# A nanobody against a halobacterial cupin

Our target today is a cupin domain-containing protein from Halobacteria, possibly just one domain of the full protein. The site centres on the strand from glutamine-glycine-isoleucine onward, near the start of the chain, and takes in neighbouring strands and loops.

Here is the target: MNTDQDDTQMFDQGIIHVDSGESVTRHVHRYSGETFYGLEGEGEIVVDGEAVPCHADEHLVFIPPGVPHYPRNPDDADGTFRAMFVHSPAIINGDTYTVDEDGNLIDGEK

And here is the starting nanobody: QVQLQESGGGLVQAGGSLRLSCAASERTSGRYMMGWFRQGPGKEREFAAAISSNGGSTYYADSVKGRFTISRDNDKNTVYLQMNSLKPDDTAVYYCAASTYDYVNGSGPPYGFNYWGQGTQVTVSS

This is the structural model for those sequences.
Amino acid sequence: MNTDQDDTQMFDQGIIHVDSGESVTRHVHRYSGETFYGLEGEGEIVVDGEAVPCHADEHLVFIPPGVPHYPRNPDDADGTFRAMFVHSPAIINGDTYTVDEDGNLIDGEK
Amino acid sequence: QVQLQESGGGLVQAGGSLRLSCAASERTSGRYMMGWFRQGPGKEREFAAAISSNGGSTYYADSVKGRFTISRDNDKNTVYLQMNSLKPDDTAVYYCAASTYDYVNGSGPPYGFNYWGQGTQVTVSS
């Protein structure tokens, strides 16, 4: 349907897939918390500058709204990092913004 | 590394059709949500369409809904954008992109598009 008009979902979910040495851009969710559960590999979620393990079948990680974070797969990792993610509530337009290491906006709402 | 290469751009008359292809490196087959973005002259890059890794979910911007169809063939590591009923306003550089976030469901445009192609020009003449 129209992506801008489907804001009522209680959560969204899926799988992240991060190759060795890669990371997702550091970002913040204004409205949603995010949960990760490790499915494959020995990746991590960097939460407010602290690397939190998210290893396969071992770790569940929660990030409250307003907290900068990003998934990463260390460059010495052998293989891919996969994890289940859930945003609660589902991400809506205007929720997510990119920040630098000091927490300052760098890209706005994309 | 994820590597993406668009093709299929060109000049087409208004009302016509064009099919874009995005060849992805072998390691992206079935792993990533794929999308198309576009940037028209003097405009910011904007979301056009996205498709989940298994093809089960698709997302479209309002400006293209009903005219564009995204699809994928994971055996060929290729994503397609079928563009019908083209208008001069569809003139843009079209970028293929891959997101590390592979959504099953969602309320807004998918996020996490960290990998980008070089773009292919589409020009729609009157």

Numbering runs sequentially along each chain and follows no antibody scheme. Every structure and every effect on binding comes from a computer prediction, and nothing has been measured.

The nanobody lays its CDR3 loop along the target's Gln13 to His17, with CDR1 beside His17 and Asp19. Mutations are always in the binder, and contact partners are target residues unless I say otherwise. We compare each mutant with the parent, meaning the best design so far.

## The ends of the CDR3 strand

We begin with N105D. The binder's Asn105 hydrogen-bonds to Gln9 and to the backbone of Phe11 and Gln13, and rests against Asp12. The N105D mutant looks, in the prediction, like a worse binder than the parent. Aspartate merely leans on Gln13. It cannot donate hydrogen bonds as the amide does, and it brings negative charge near Asp12, so either may contribute.

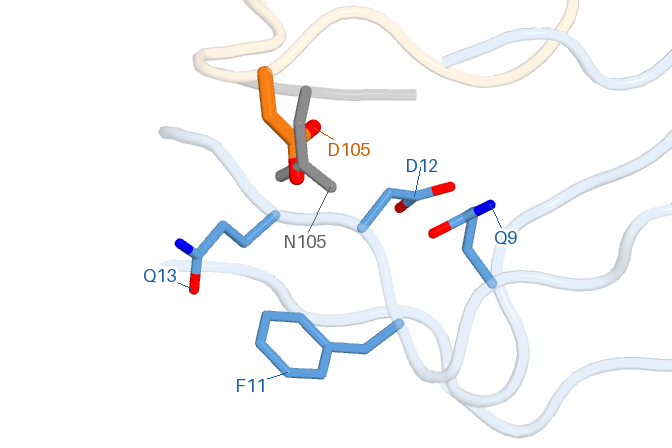
N105D with the target's Gln9, Phe11, Asp12 and Gln13, showing the old side chain in gray, the new one in orange and target residues in blue. Throughout, dashed lines are the polar contacts of just the one model drawn; the text follows the consensus of the predictions, so the two can differ.

Now T100S. Thr100 pairs its backbone with His17 and packs against Val24. With T100S, the binder is predicted to grip the target better, and this becomes the parent. Serine gives up Val24 but keeps the pairing and adds a hydrogen bond to the His17 backbone, while the binder's Tyr101 settles against Glu34. Removing the methyl group may free the hydroxyl to reach that backbone.

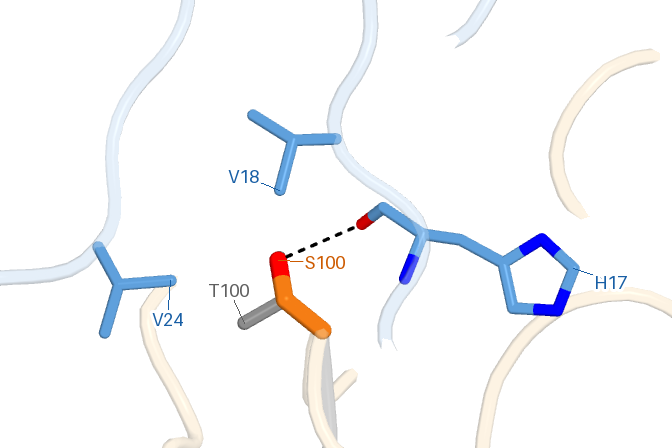
T100S with the target's His17, Val18 and Val24.

We try N105D on this parent, where Asn105 has the same ties to Gln9, Phe11, Asp12 and Gln13. Compared with the parent, N105D produces looser predicted binding. The pose shifts, and aspartate hydrogen-bonds only to Gln13. The binder's Tyr103 finds hydrogen bonds to Asp12 and His87, but its Arg27 loses a salt bridge to Asp19. The rearrangement apparently fails to replace what the amide provides here.

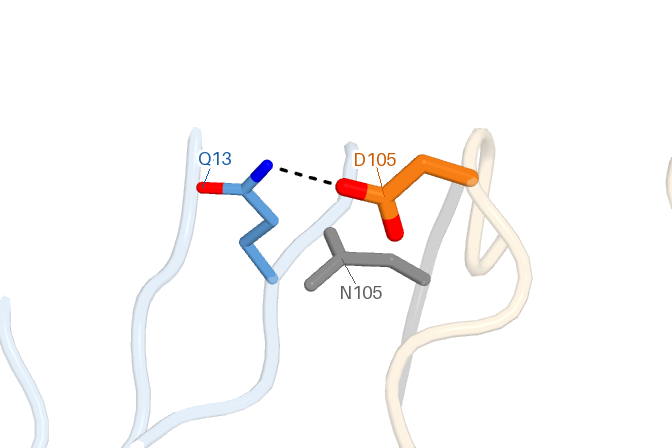
N105D with the target's Gln13, the old binder laid onto the new pose.

## The middle of the strand, and CDR1

Next is Y101M+Y111H. Tyr101 sits among Ile16, Val24, Glu34, Phe36, Phe85 and His87, hydrogen-bonding to Glu34. Tyr111, further along CDR3, packs on His27 and Thr96 and hydrogen-bonds to His27. Against the target, this mutant is predicted to perform on par with the parent, which we keep. Methionine touches just Ile16 and Phe85, and histidine just Thr96. A flexible, greasy methionine may suit the pocket tolerably, but the contacts don't explain why such losses cost so little.

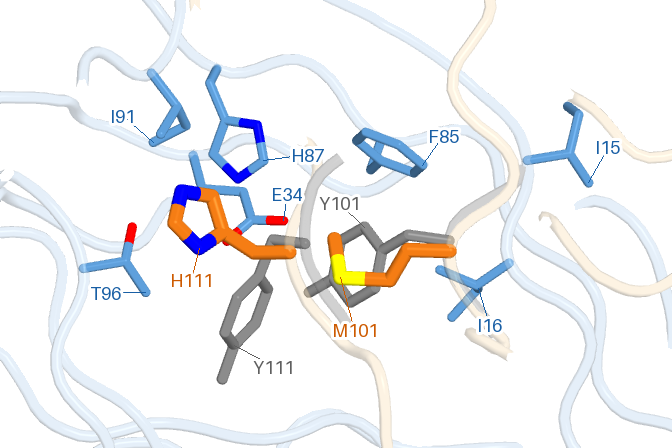
Y101M+Y111H with the target's Ile16, Glu34, Phe85, His87 and Thr96.

Consider D102P. Asp102 pairs backbone to backbone with Ile15. My read on D102P is a large predicted loss in affinity. The mutant has no reliable pose. Proline lacks a backbone NH and fits poorly within paired strands, which may be part of the trouble.

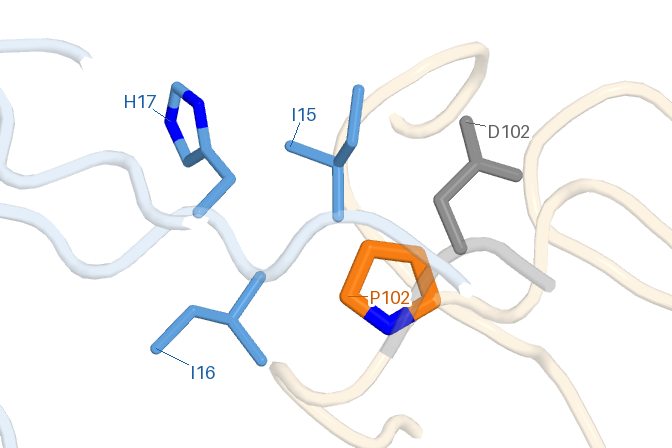
D102P with the target's Ile15, Ile16 and His17.

Y101H changes the ring that fills the Ile16 and Phe85 pocket and bonds to Glu34. Under Y101H, interaction with the target is expected to be strongly disfavoured. Histidine keeps Ile16, Val24 and Phe85 but loses Glu34, Phe36 and His87, and the binder's Asn105 lets go of Phe11. A shorter, more polar ring probably suits this largely hydrophobic pocket poorly.

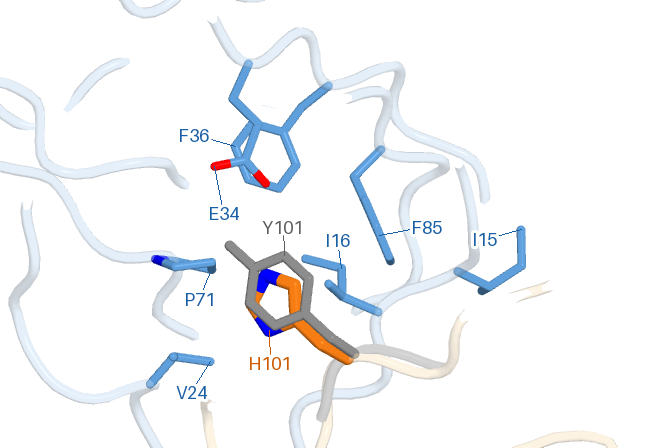
Y101H with the target's Ile16, Val24, Glu34, Phe36 and Phe85.

Now R31T+S107A. Arg31, in CDR1, lies against His17, while Ser107, in CDR3, only brushes Gln9, Ala90, Ile91 and Ile92. The modelled mutant looks like neither a better nor a worse binder, so the parent stays. Threonine still meets His17, and alanine grazes Ala90 and Ile91. These modest contacts seem to ask little of either side chain.

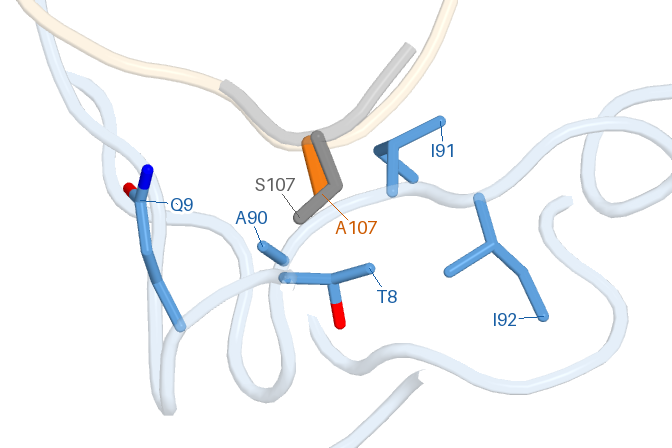
S107A with the target's Gln9, Ala90, Ile91 and Ile92.

D102L takes us back to the aspartate whose backbone pairs with Ile15. With D102L, the binder is predicted to grip the target far worse. Again, no dependable pose emerges. Leucine has a backbone NH, so a missing donor cannot explain both replacements. Something about aspartate, perhaps its charge or its effect on loop shape, seems to matter, though the contacts don't reveal what.

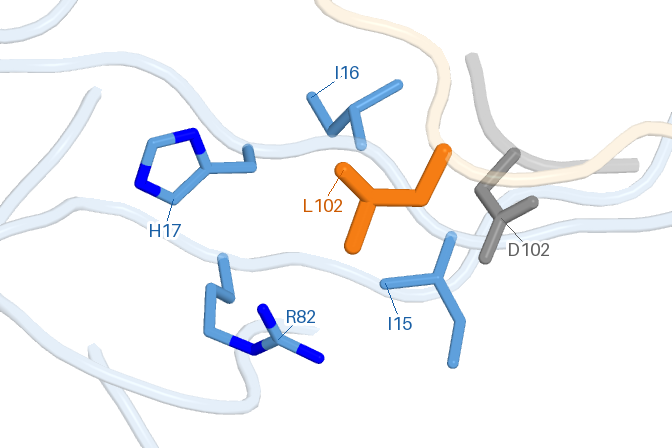
D102L with the target's Ile15, Ile16, His17 and Arg82.

R31K+Y101K puts lysine in place of both the arginine against His17 and the pocket tyrosine bonded to Glu34. Compared with the parent, the pair produces looser predicted binding. Lys31 keeps His17 and forms a salt bridge with Asp19. Lys101 forms one with Glu34, hydrogen-bonds to His87 and packs on Ile16 and Phe85. But the binder's Arg27 loses Asp19, and its Asn105 loses Gln9 and Phe11. The new charge pairs apparently don't cover the losses, though we can't divide the blame between the mutations.

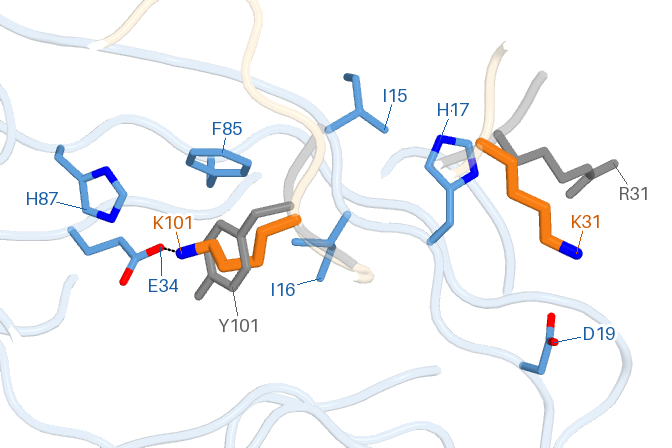
R31K+Y101K with the target's Ile16, His17, Asp19, Glu34, Phe85 and His87.

## Around the Gln9 loop and across the site

Take Y32Q+G106E. Tyr32, in CDR1, packs on His17 and hydrogen-bonds to Asp19, while the backbone of Gly106 bonds to Gln9. Against the target, this mutant is predicted to perform worse than the parent. Glutamine keeps His17 but loses Asp19, glutamate finds no stable partner, and the binder's Asn105 also releases Gln9. Either the shorter reach at 32 or a side chain intruding at 106 could be responsible.

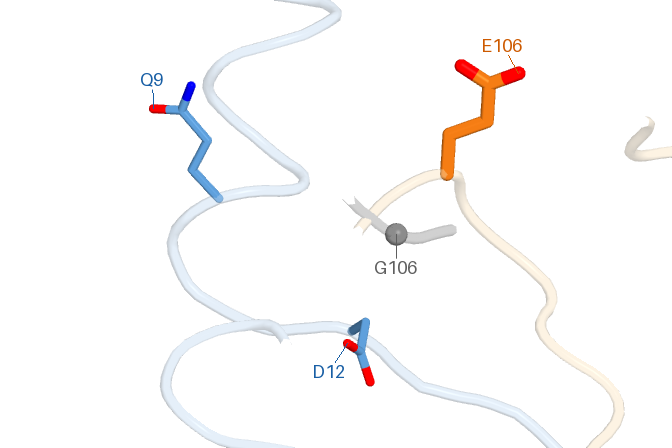
G106E with the target's Gln9 and Asp12.

Next door is S107N, at the serine that skims Gln9 and the stretch from Ala90 to Ile92. My read on S107N is probably no real difference in predicted affinity, and we keep the parent. Asparagine packs against Gln9 and hydrogen-bonds to it, while the binder's Arg27 loses its Asp19 bridge. As with alanine, position 107 seems tolerant.

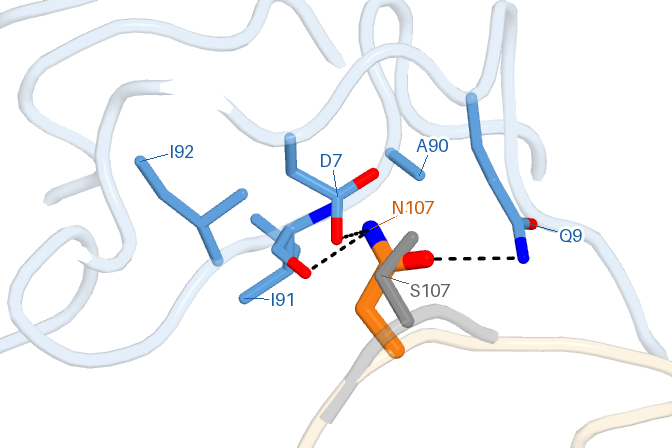
S107N with the target's Gln9, Ala90, Ile91 and Ile92.

Y101I replaces the tyrosine that spans the pocket from Ile16 to Glu34. Under Y101I, interaction is expected to be strongly disfavoured. Isoleucine reaches only Val24 and Phe85. Being hydrophobic is evidently not enough, and a short, branched side chain may lack the reach that methionine has.

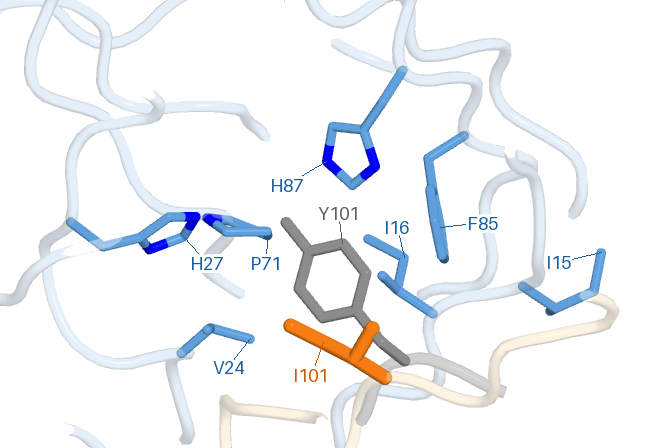
Y101I with the target's Ile16, Val24, Phe85 and His87.

Now G106N+N114Y. Gly106 offers its backbone to Gln9, and Asn114, late in CDR3, hydrogen-bonds to the Ser23 backbone. This mutant looks like a worse binder than the parent in the model. Asn106 hardly reaches Gln9 or Asp12, and Tyr114 trades its hydrogen bond for packing on Val24 and Thr25. Both replacements of Gly106 lose the Gln9 bond, suggesting that glycine suits this turn, but neither is tested alone.

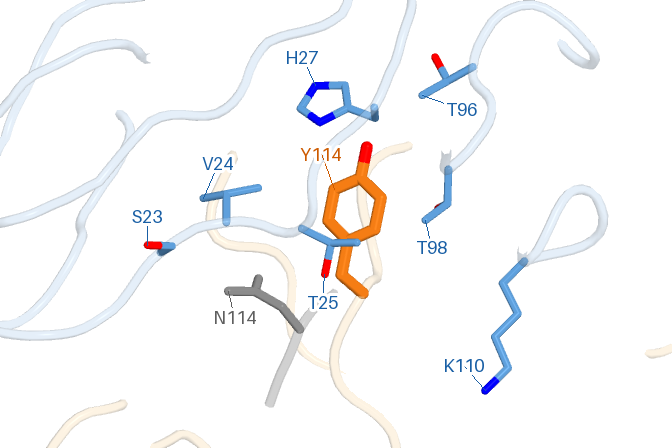
N114Y with the target's Ser23, Val24 and Thr25.

## The Asp12 end of the strand, and the Ile91 loop

Y103F removes the hydroxyl from a ring lying against Asp12, Phe85 and His87. With Y103F, the binder is predicted to grip the target better, and we have a new parent. Phenylalanine touches the same residues, so the contacts don't explain the gain. One possibility is that the hydroxyl pays to shed water without gaining a steady partner.

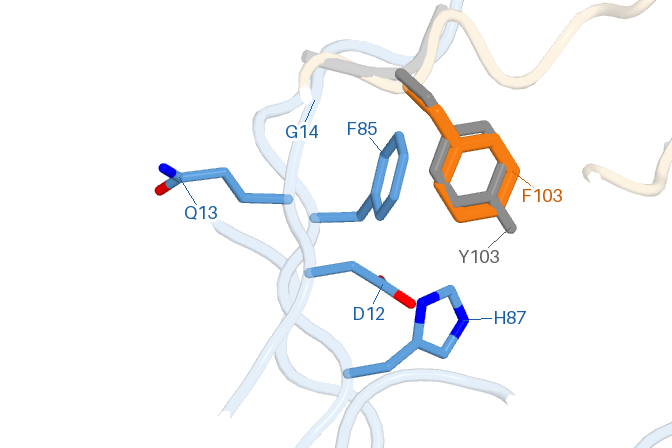
Y103F with the target's Asp12, Phe85 and His87.

Then comes P109W, at a CDR3 proline resting on Asn93. Compared with the parent, P109W produces equivalent predicted binding, so it isn't carried forward. Tryptophan spreads over Ile91, Ile92 and Asn93 and pairs its backbone with Ile91. Meanwhile, the binder's Asn105 loses Gln9, Phe11 and Asp12. Gains on one side of the loop may cancel losses on the other.

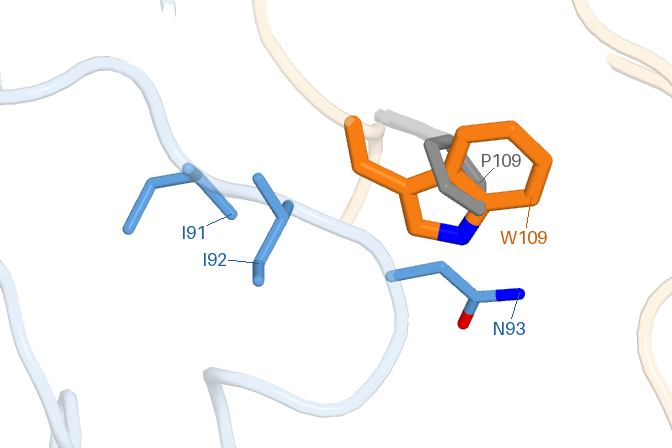
P109W with the target's Ile91, Ile92 and Asn93.

We return to N105D, now with Phe103 in place and Asn105 still engaging Gln9, Phe11, Asp12 and Gln13. Against the target, the mutant is predicted to perform on par with the parent, which stays. Aspartate is left with backbone pairing to Gln13, while the binder's Pro109 picks up Ile92 and its Asn114 picks up Val24. These may compensate. The cost of losing the amide seems to depend on the surrounding design.

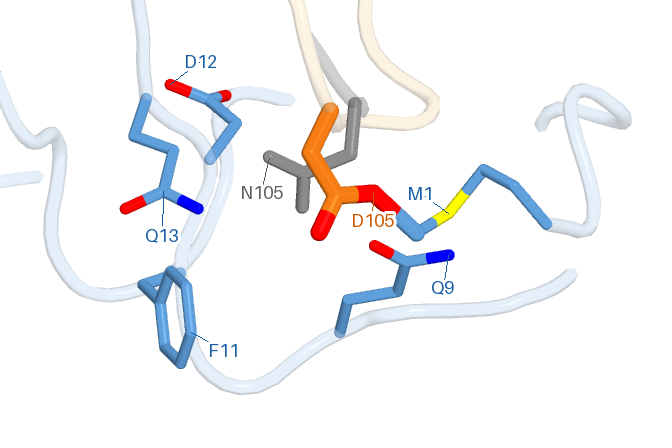
N105D with the target's Gln9, Phe11, Asp12 and Gln13.

## The Gln13 and Glu22 edges, and the ground between

Consider V104G+Y115N. Val104 pairs its backbone with Gln13 and packs against it, while Tyr115, at the end of CDR3, packs on Glu22 and hydrogen-bonds to it. My read is a probable gain in predicted affinity, and this becomes the parent. Glycine keeps only the backbone pairing, and asparagine has no lasting target contact. Glycine might let the strand settle more comfortably, but the contacts don't explain the gain, and neither mutation can take sole credit.

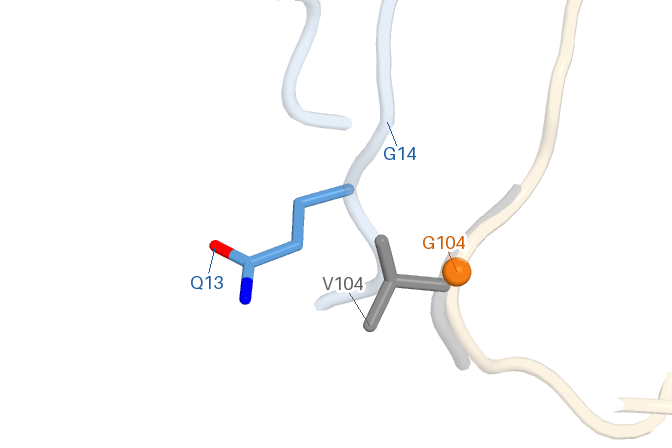
V104G with the target's Gln13 and Gly14.

Now Y101Q. In this parent, Tyr101 touches His27 and Pro71 as well as its earlier partners, and still bonds to Glu34. Under Y101Q, interaction is expected to be strongly disfavoured. Glutamine retains only Ile16 and Phe85. Methionine has the same partners and fares better, albeit in a double mutant on another parent, so burying a polar amide may be the difficulty.

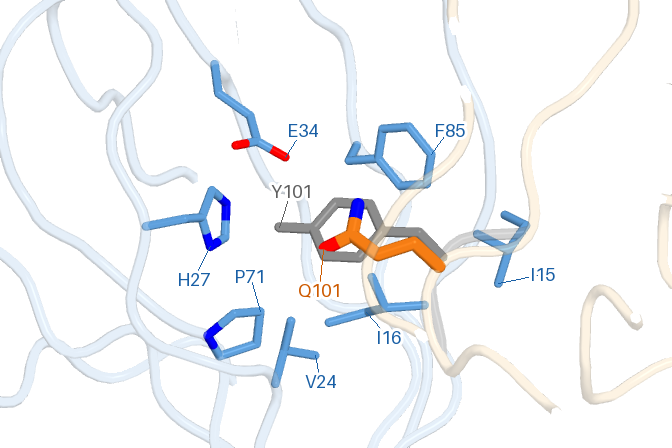
Y101Q with the target's Ile16, Val24, Glu34 and Phe85.

S100T restores the methyl group where Ser100 pairs with His17 and adds a further hydrogen bond to its backbone. The S100T mutant looks, by prediction, like a worse binder than the parent. Threonine keeps the pairing and packs on Ile16, His17, Val18 and Val24, but the extra bond disappears, as does the one from the binder's Asn114 to Ser23. Both directions of this swap suggest that a well-placed hydroxyl outweighs extra packing here.

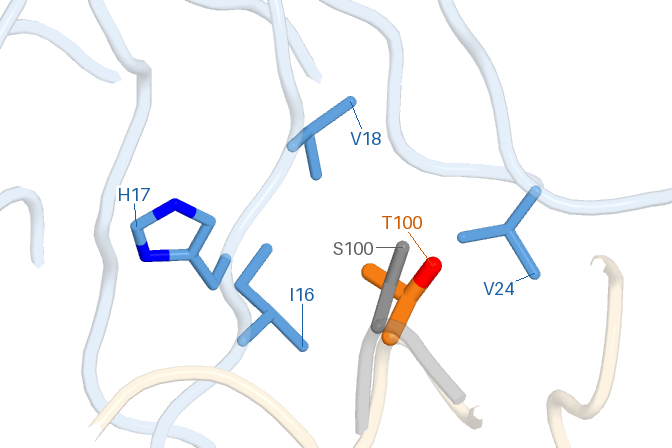
S100T with the target's Ile16, His17, Val18 and Val24.

## What this target wants

The best design carries T100S+Y103F+V104G+Y115N. It is predicted to bind far better than the starting nanobody, with a confidently modelled interface.

Here is its sequence: QVQLQESGGGLVQAGGSLRLSCAASERTSGRYMMGWFRQGPGKEREFAAAISSNGGSTYYADSVKGRFTISRDNDKNTVYLQMNSLKPDDTAVYYCAASSYDFGNGSGPPYGFNNWGQGTQVTVSS

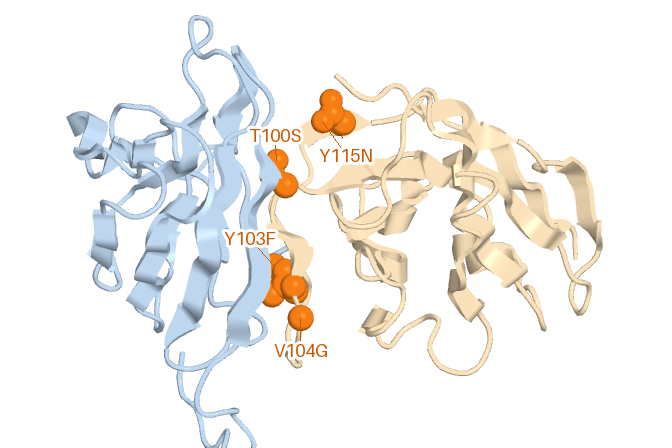
The final complex, with the target in pale blue, the binder in pale orange and side chains that differ from the start as orange spheres.

The predictions favour a CDR3 strand whose positions 100, 102 and 104 pair with the target's His17, Ile15 and Gln13. They prefer serine to threonine at 100 and keep aspartate at 102. At 101 they favour tyrosine, long and aromatic enough to fill the pocket and reach Glu34, and at 103 a plain phenyl ring against Phe85 and His87. Glycine at 104 and asparagine at 115 are favoured as a pair.

Around that core, the modelled binder holds the target's Gln9 loop with Asn105, its Asp19 with Tyr32, and its His27, His29, His87 and Thr96 with Tyr111. Asparagine is the safer choice at 105, since aspartate never improves on it. Positions 31, 107 and 109 appear more forgiving.

The predictions argue against proline or leucine at 102, against histidine, isoleucine or glutamine at 101 and, less certainly, against lysine there or a side chain at 106. They also warn against judging a mutation by its added contacts, because every step we keep makes a side chain smaller.